Engineer: The target is the archaeal large ribosomal subunit protein eL8: MTPELSFFVKFKTPPELANATIEIVKMARETGKIRKGVNEVIKSIERGQAKLVVIAENVDPPEIVAFLPALCEEKKIPYIYVPKKEDLGRAAGLEVSASSVSIIDVGEAKTYFEEILKQLETIKRQVSVK

The starting binder is a nanobody, numbered sequentially rather than by an antibody scheme: QVQLVESGGGLVQAGGSLRLSCAASGRTSSLKVAGWFRQAQGKEREFVATISLKIGLKYYTNSVKGRFTISRDDATNTVYLQMNSLKPEDTAIYYCAATDRQISLSDKREDAYDYWGQGTQVTVSS

Modelled complex:
Amino acid sequence: MTPELSFFVKFKTPPELANATIEIVKMARETGKIRKGVNEVIKSIERGQAKLVVIAENVDPPEIVAFLPALCEEKKIPYIYVPKKEDLGRAAGLEVSASSVSIIDVGEAKTYFEEILKQLETIKRQVSVK
Amino acid sequence: QVQLVESGGGLVQAGGSLRLSCAASGRTSSLKVAGWFRQAQGKEREFVATISLKIGLKYYTNSVKGRFTISRDDATNTVYLQMNSLKPEDTAIYYCAATDRQISLSDKREDAYDYWGQGTQVTVSS
């Protein structure tokens, strides 16, 4: 089954980049700082603390996360997608799913974080996402 | 100590495909980046592709993008280079390289890599 991407998914995140994002969420949880859940992610965006916002693609209802892309673009904060909220929750150290996570402090993942941002920038340049 | 052994080279017609393998043995759990370099006769060794062994991201030199794919199998500690649409200018000795240092995937310097294989010849006939 290959369902159509939800309307809040503004660009296609390659699977390898999504997997790498999951890994740096784990690293940031262990050696840095993350926020989990939409309310905490929103706060981190508004406070200018978020360095990257991760949004799950399979959130239902999608209204839970639908405004995050626009908020991130307004605040000029990078955002990226991962396919499954279950994987994102596990990466964040939760026993439940997470619809979104923000990375506040990359910890020991700085080099990997920079590589993800480089590849994200390339994707956004090739796709006219506003 | 890490040992790298390449295999899969050979003679192939232009337009053909080959898959190179790089088997790693020894204390491989600390390796962070693996890559492929190549050296054509009379030329300096040049960067081809890298993969992060921690996060799986990949980087390619421009001349091979869309034709070559680097990949890995963590269960067997093996890195692959799938080479499609081969051209005569791809003819070279291909070397596997790896390091336990935290380097950028786009770091093309030979001295950024600590471990090297002995190389495998790839020859592409026109």
């Amino acid at each position: 089954m290959t369902p159509e991407l939800s309307f809040f998914v503004k660009f296609k995140t390659p699977p390898e980049l999504a997997n790498a994002t999951i890994e740096i969420v784990k690293m940031a949880r262990e050696t840095g700082k993350i926020r989990k859940g939409v309310n905490e992610v929103i706060k981190s965006i508004e406070r200018g603390q978020a360095k990257l916002v991760v949004i799950a693609e399979n959130v239902d209802p999608p209204e839970i996360v639908a405004f995050l892309p626009a908020l991130c673009e307004e605040k000029k904060i990078p955002y990226i997608y991962v396919p499954k909220k279950e994987d994102l929750g596990r990466a964040a150290g939760l026993e439940v799913s997470a619809s979104s996570v923000s990375i506040i402090d990359v910890g020991e993942a700085k080099t990997y974080f920079e590589e993800i941002l480089k590849q994200l920038e390339t994707i956004k340049r090739q796709v006219s996402v506003k | 100590q890490v040992q790298l052994v390449e295999s899969g080279g050979g003679l192939v017609q232009a337009g053909g495909s080959l898959r190179l393998s790089c088997a790693a043995s020894g204390r491989t759990s600390s390796l962070k980046v693996a890559g492929w370099f190549r050296q054509a006769q009379g030329k300096e060794r040049e960067f081809v592709a890298t993969i992060s062994l921690k996060i799986g991201l990949k980087y390619y030199t421009n001349s091979v993008k869309g034709r070559f794919t680097i990949s890995r199998d963590d269960a067997t500690n093996t890195v692959y280079l799938q080479m499609n649409s081969l051209k005569p200018e791809d003819t070279a000795i291909y070397y596997c390289a790896a390091t336990d240092r935290q380097i950028s995937l786009s770091d093309k310097r030979e001295d950024a890599y600590d471990y090297w294989g002995q190389g495998t010849q790839v020859t592409v006939s026109s």

Where does it sit?

Analyst: Against a helical face of the target. The structures and binding outcomes here all come from prediction, not measurement. In the binder's CDR2, K54 rests on target Y112, I55 on A20, E23 and Y112, and L57 among L17, A20, E115, I116 and Q119. Binder K58 forms a salt bridge with target E16 and a backbone hydrogen bond to Q119. In CDR3, Q102 lies against target T111, while S104 and the backbone of L105 hydrogen-bond to E115.

Engineer: Is the L57M, K58M mutant an improvement or a regression for binding?

Analyst: A large predicted regression, with no reliable pose. Methionine keeps binder position 57 hydrophobic but is more flexible than leucine, and at 58 it cannot form the salt bridge to target E16. Either could be responsible.

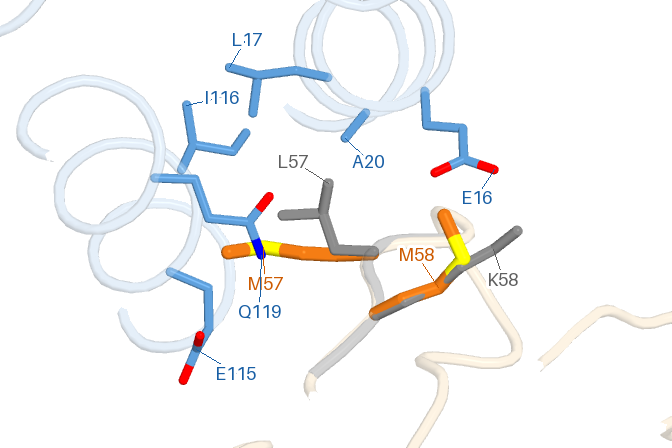
L57M and K58M, overlaid on the earlier pose near target E16, L17 and I116, with old side chains gray, new ones orange and target residues blue. The close-ups each come from a single predicted structure, whose polar contacts are dashed; the text counts only contacts that most of the models share.

Engineer: My budget only covers mutants that improve binding. Does S52E with S104P qualify?

Analyst: It doesn't; predicted binding goes down and the pose becomes uncertain. Binder S52 only grazes target Y112, and glutamate there may bring a negative charge too near E115. Proline also removes the hydroxyl that binder S104 offers E115.

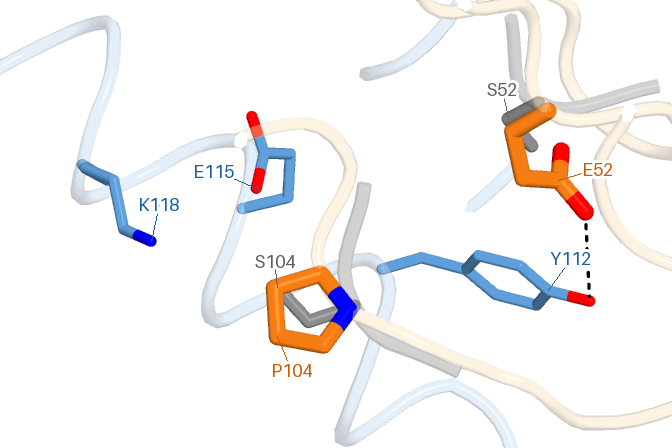
S52E and S104P beside target Y112, E115 and K118.

Engineer: Is L57I with S106G likely to harm binding?

Analyst: Yes, it is predicted to be very harmful, leaving no dependable pose. Isoleucine branches closer to the backbone and may fit poorly between target L17 and I116. Binder S106 hardly reaches target E115 and K118, but glycine could loosen CDR3.

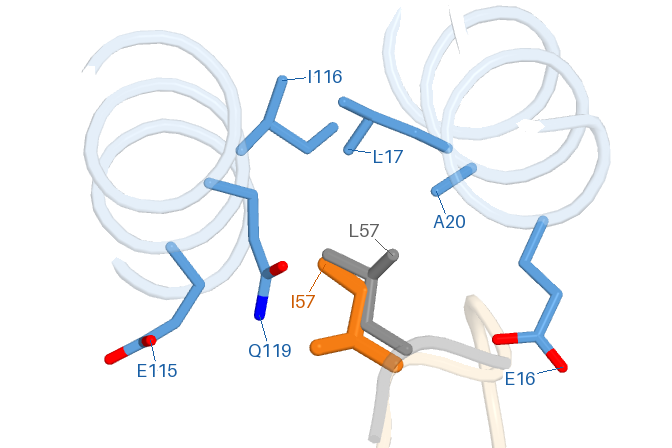
L57I among target L17, A20 and I116.

Engineer: Does S52A with K54Y make a better binder than the best design so far?

Analyst: No, a much poorer one in the prediction, and its placement is unresolved. Alanine gives up little contact at binder position 52. Tyrosine replaces the flexible lysine lying on target Y112 with a rigid ring, which may be hard to accommodate.

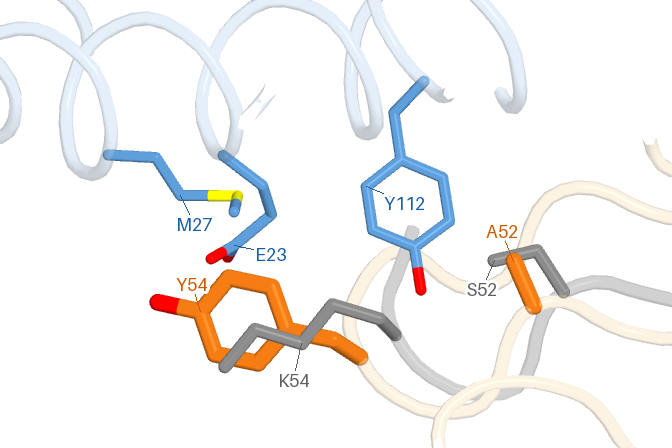
S52A and K54Y near target E23, M27 and Y112.

Engineer: What happens to binding if I introduce S52H and G56E?

Analyst: Predicted binding falls sharply, and no clear pose emerges. Binder G56 has no steady target contact and S52 very little, so lost contacts don't explain it. Glycine may permit a turn between I55 and L57 that other residues strain.

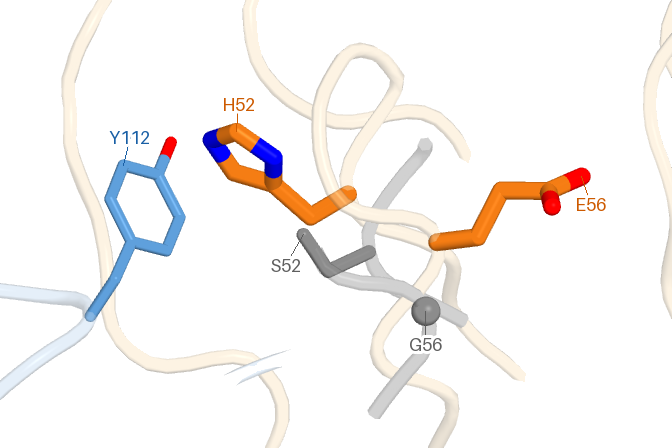
S52H and G56E near target Y112.

Engineer: Is K54P with G56R a step forward or back?

Analyst: A predicted step back, without a trustworthy pose. Proline removes the long side chain lying on target Y112 and restricts the binder's backbone, while arginine displaces the same glycine. Together they may distort CDR2.

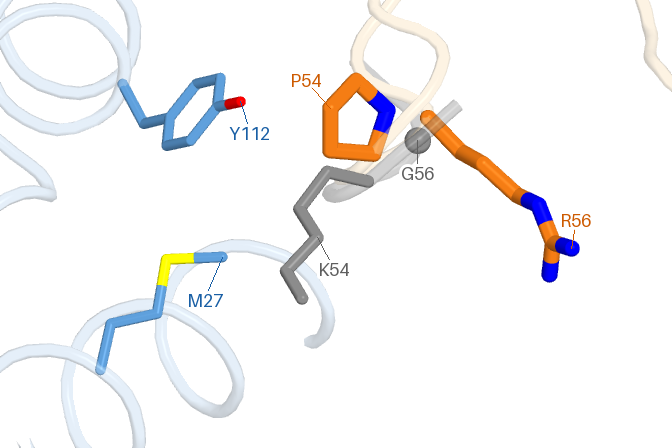
K54P and G56R near target M27 and Y112.

Engineer: Does I55S with L57G earn a place in the budget?

Analyst: No; computed binding drops steeply and the binder has no settled position. The mutations strip away the hydrophobic side chains covering target L17, A20, Y112 and I116, probably leaving too little to bury against the helices.

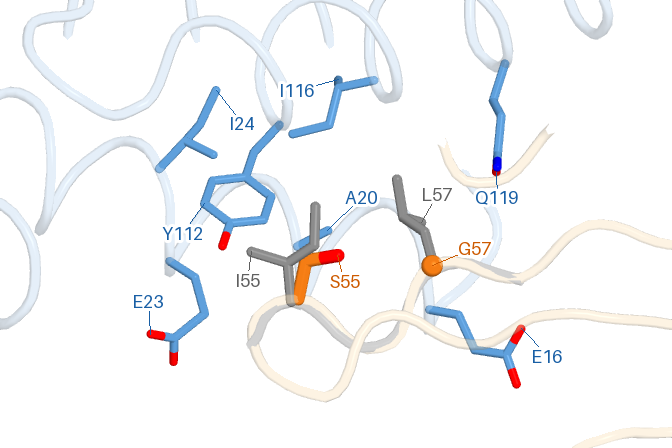
I55S and L57G, overlaid on the earlier pose near target A20, Y112 and I116.

Engineer: Would S52Y with Q102D be harmful?

Analyst: No, it is predicted to be strongly beneficial. Where serine only brushed target Y112, binder Y52 packs against both Y112 and E115. Binder D102 keeps the packing on target T111 and adds a hydrogen bond, for which a carboxylate is a good partner. Both plausibly help, though their shares can't be separated. This becomes the best design so far, and both mutations carry forward.

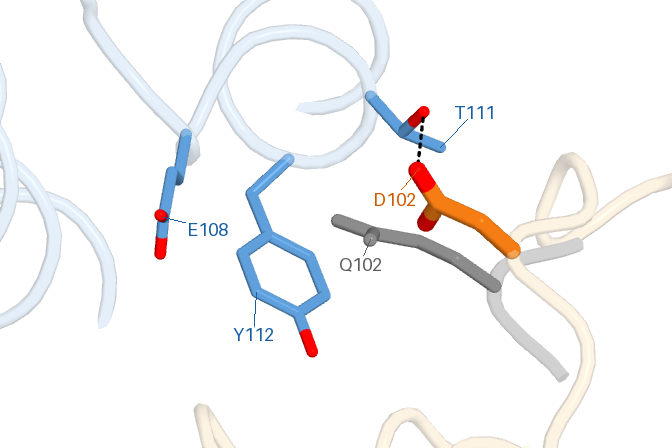
Q102D beside target E108, T111 and Y112.

Engineer: Starting from that design, does I55W with D102S give a better binder?

Analyst: No, a far poorer one by prediction, with no reliable pose. Tryptophan may be too bulky for binder I55's place among target A20, E23 and Y112. Serine can hydrogen-bond, but may not reach T111 as aspartate does.

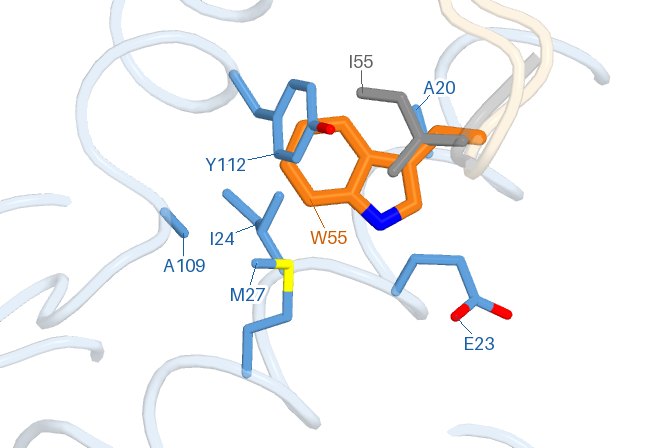
I55W, overlaid on the earlier pose near target A20, E23 and Y112.

Engineer: What does binding do with Y52D and L105N?

Analyst: It is expected to decrease greatly, and the pose is left uncertain. Binder Y52 and L105 both pack against target E115. Smaller polar residues would cover less of it, and aspartate could repel it.

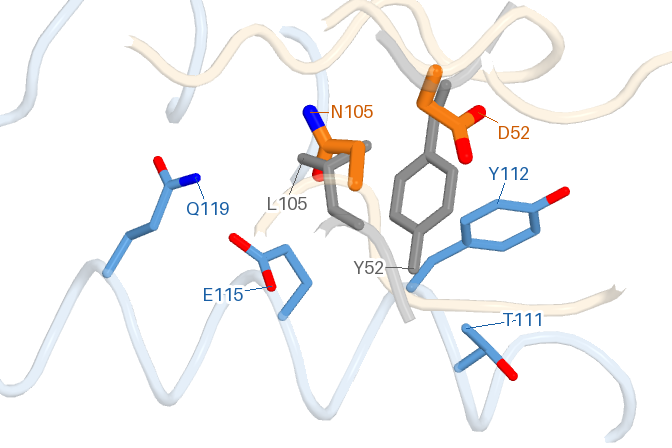
Y52D and L105N near target Y112 and E115.

Engineer: Is Y52L with L105H an improvement or a regression?

Analyst: A large computed regression, again without a clear pose. Leucine keeps binder position 52 hydrophobic but lacks tyrosine's reach and flat face. Histidine changes the shape and polarity of the other residue covering target E115, so neither can be blamed alone.

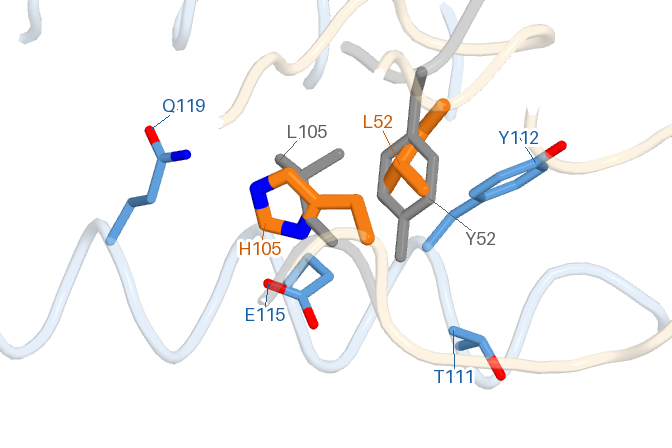
Y52L and L105H near target Y112 and E115.

Engineer: Does Y52R with I55M qualify as an improvement?

Analyst: It doesn't; predicted binding goes far down, with no dependable placement. Arginine might seem a partner for target E115, but it sacrifices the ring against Y112. Methionine alters another binder contact with Y112, so that tyrosine may lose its snug surroundings.

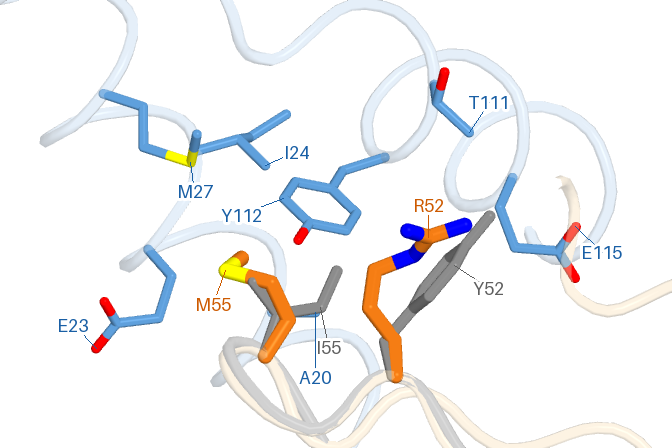
Y52R and I55M, overlaid on the earlier pose near target A20, Y112 and E115.

Engineer: Is L57F with D102E likely to hurt?

Analyst: Yes, badly, according to the prediction, and the pose is unresolved. Phenylalanine may crowd the space between target L17, A20 and I116. Glutamate keeps binder D102's charge, but its extra length could misplace the hydrogen bond to T111.

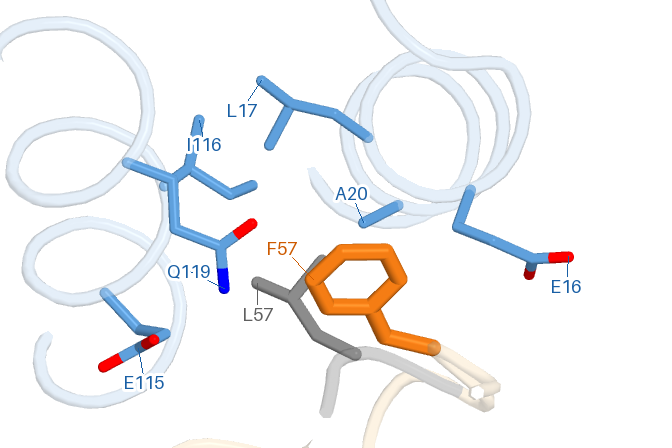
L57F among target L17, A20 and I116.

Engineer: Is the K54Y, I55G mutant a better binder than the best design so far?

Analyst: No, it is modelled as much poorer, with no settled pose. In the best design so far, binder K54 lies on target M27 as well as Y112. Tyrosine may disturb that fit, and glycine deletes I55's side chain from the neighbouring patch.

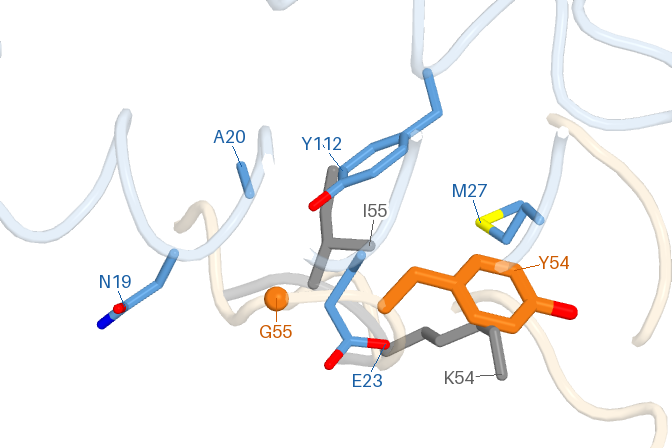
K54Y and I55G near target A20, M27 and Y112.

Engineer: What happens to binding with K58T and S104P?

Analyst: Predicted binding increases. Binder T58 gives up the salt bridge but hydrogen-bonds to target E16 through both side chain and backbone, and keeps the backbone bond to Q119. Binder L57 now packs on E16 too, suggesting a closer fit.

Binder S104 makes only glancing contacts in the Y52, D102 background, so proline has little to lose and may stiffen CDR3. Its earlier decline came with S52E and with S104's hydrogen bond still at stake. The contacts point toward T58, but neither mutation is isolated. Both carry forward into the new best design so far.

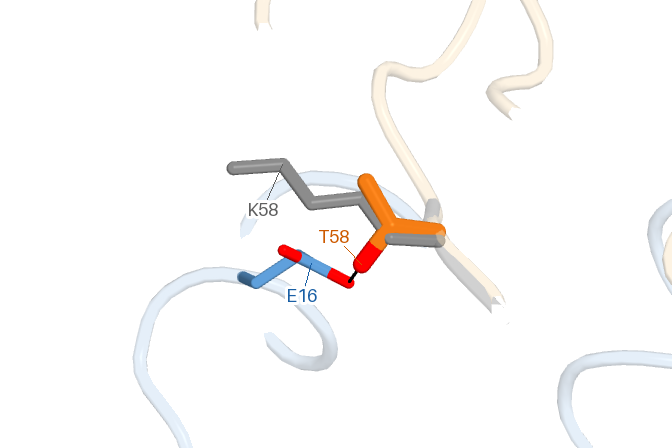
K58T beside target E16.

Engineer: Against that design, is K54R with I103Y an improvement or a regression?

Analyst: A predicted regression. Binder R54 keeps the packing on target M27 and Y112 and adds a salt bridge to E23, while position 103 only skims T111 either way. The contacts don't explain the decline, but they show that an extra salt bridge guarantees nothing.

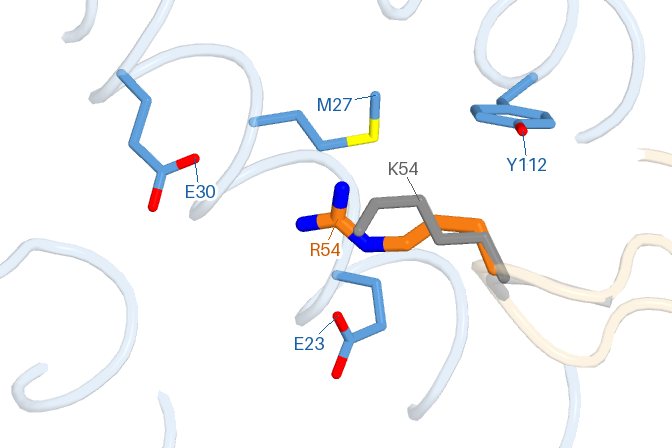
K54R near target E23, M27 and Y112.

Engineer: Is Y52S with D102L worth the budget?

Analyst: No; expected binding goes far down, and no reliable pose remains. Serine removes the binder's ring from target Y112 and E115, and leucine's side chain cannot hydrogen-bond to T111. That undoes both contacts gained with Y52 and D102.

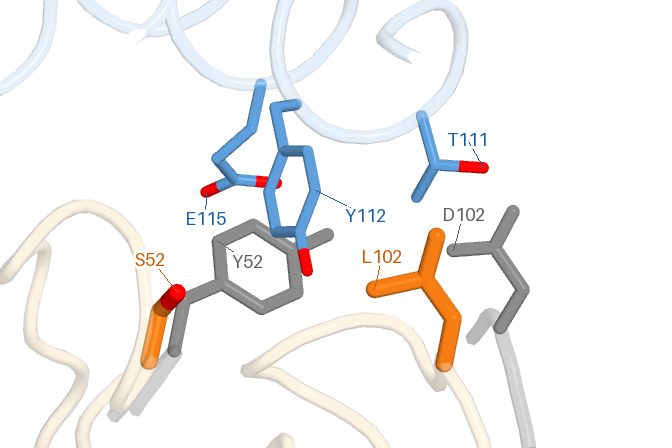
Y52S and D102L near target T111, Y112 and E115.

Engineer: Is Y52S with P104I likely to be harmful?

Analyst: Yes, very harmful in the prediction. Binder S52 scarcely reaches target Y112, and K54 loses its packing on M27. Binder I104 only grazes T111, E114, E115 and K118, and a regained backbone hydrogen bond from L105 to E115 doesn't compensate. With D102 still present, this suggests the ring matters, though losing proline may contribute.

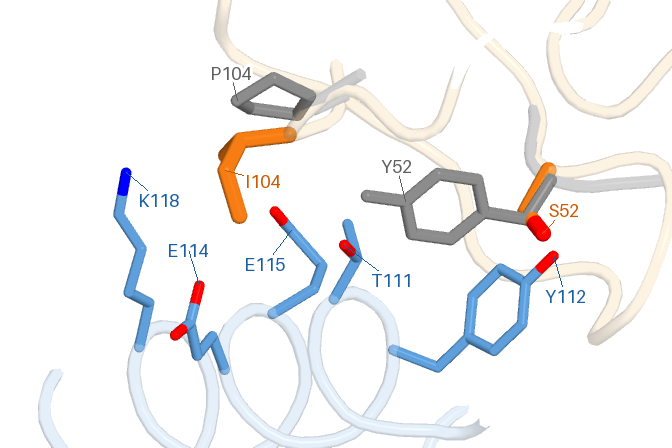
Y52S and P104I near target T111, Y112 and E115.

Engineer: Which design is best overall?

Analyst: The one carrying S52Y, K58T, Q102D and S104P. It is predicted to bind far better than the start, with a confidently modelled interface: QVQLVESGGGLVQAGGSLRLSCAASGRTSSLKVAGWFRQAQGKEREFVATIYLKIGLTYYTNSVKGRFTISRDDATNTVYLQMNSLKPEDTAIYYCAATDRDIPLSDKREDAYDYWGQGTQVTVSS

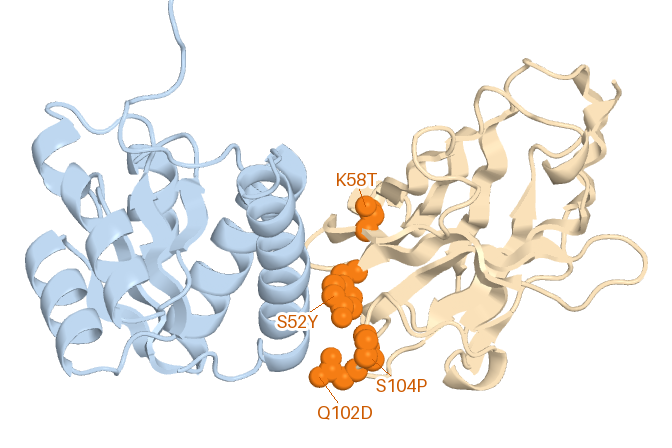
The final complex, with the target pale blue, the binder pale orange and side chains that differ from the start as orange spheres.

Engineer: What does this target want from a binder?

Analyst: The predictions favor close packing by CDR2. Binder I55 and L57 supply medium-sized aliphatic side chains around target L17, A20, Y112 and I116. Binder position 52 favors tyrosine against Y112 and E115, with K54 lying across M27 and Y112. In CDR3, L105 covers E115, and proline is accommodated at 104 in this background. At the edges, short polar side chains are favored: binder T58 for target E16, and D102 for T111.

The predictions argue against shrinking, enlarging or reshaping binder I55 and L57, replacing Y52 or G56, making L105 polar, or counting on added charge to improve the fit. Every mutant pairs two mutations, so these preferences are inferred from combinations.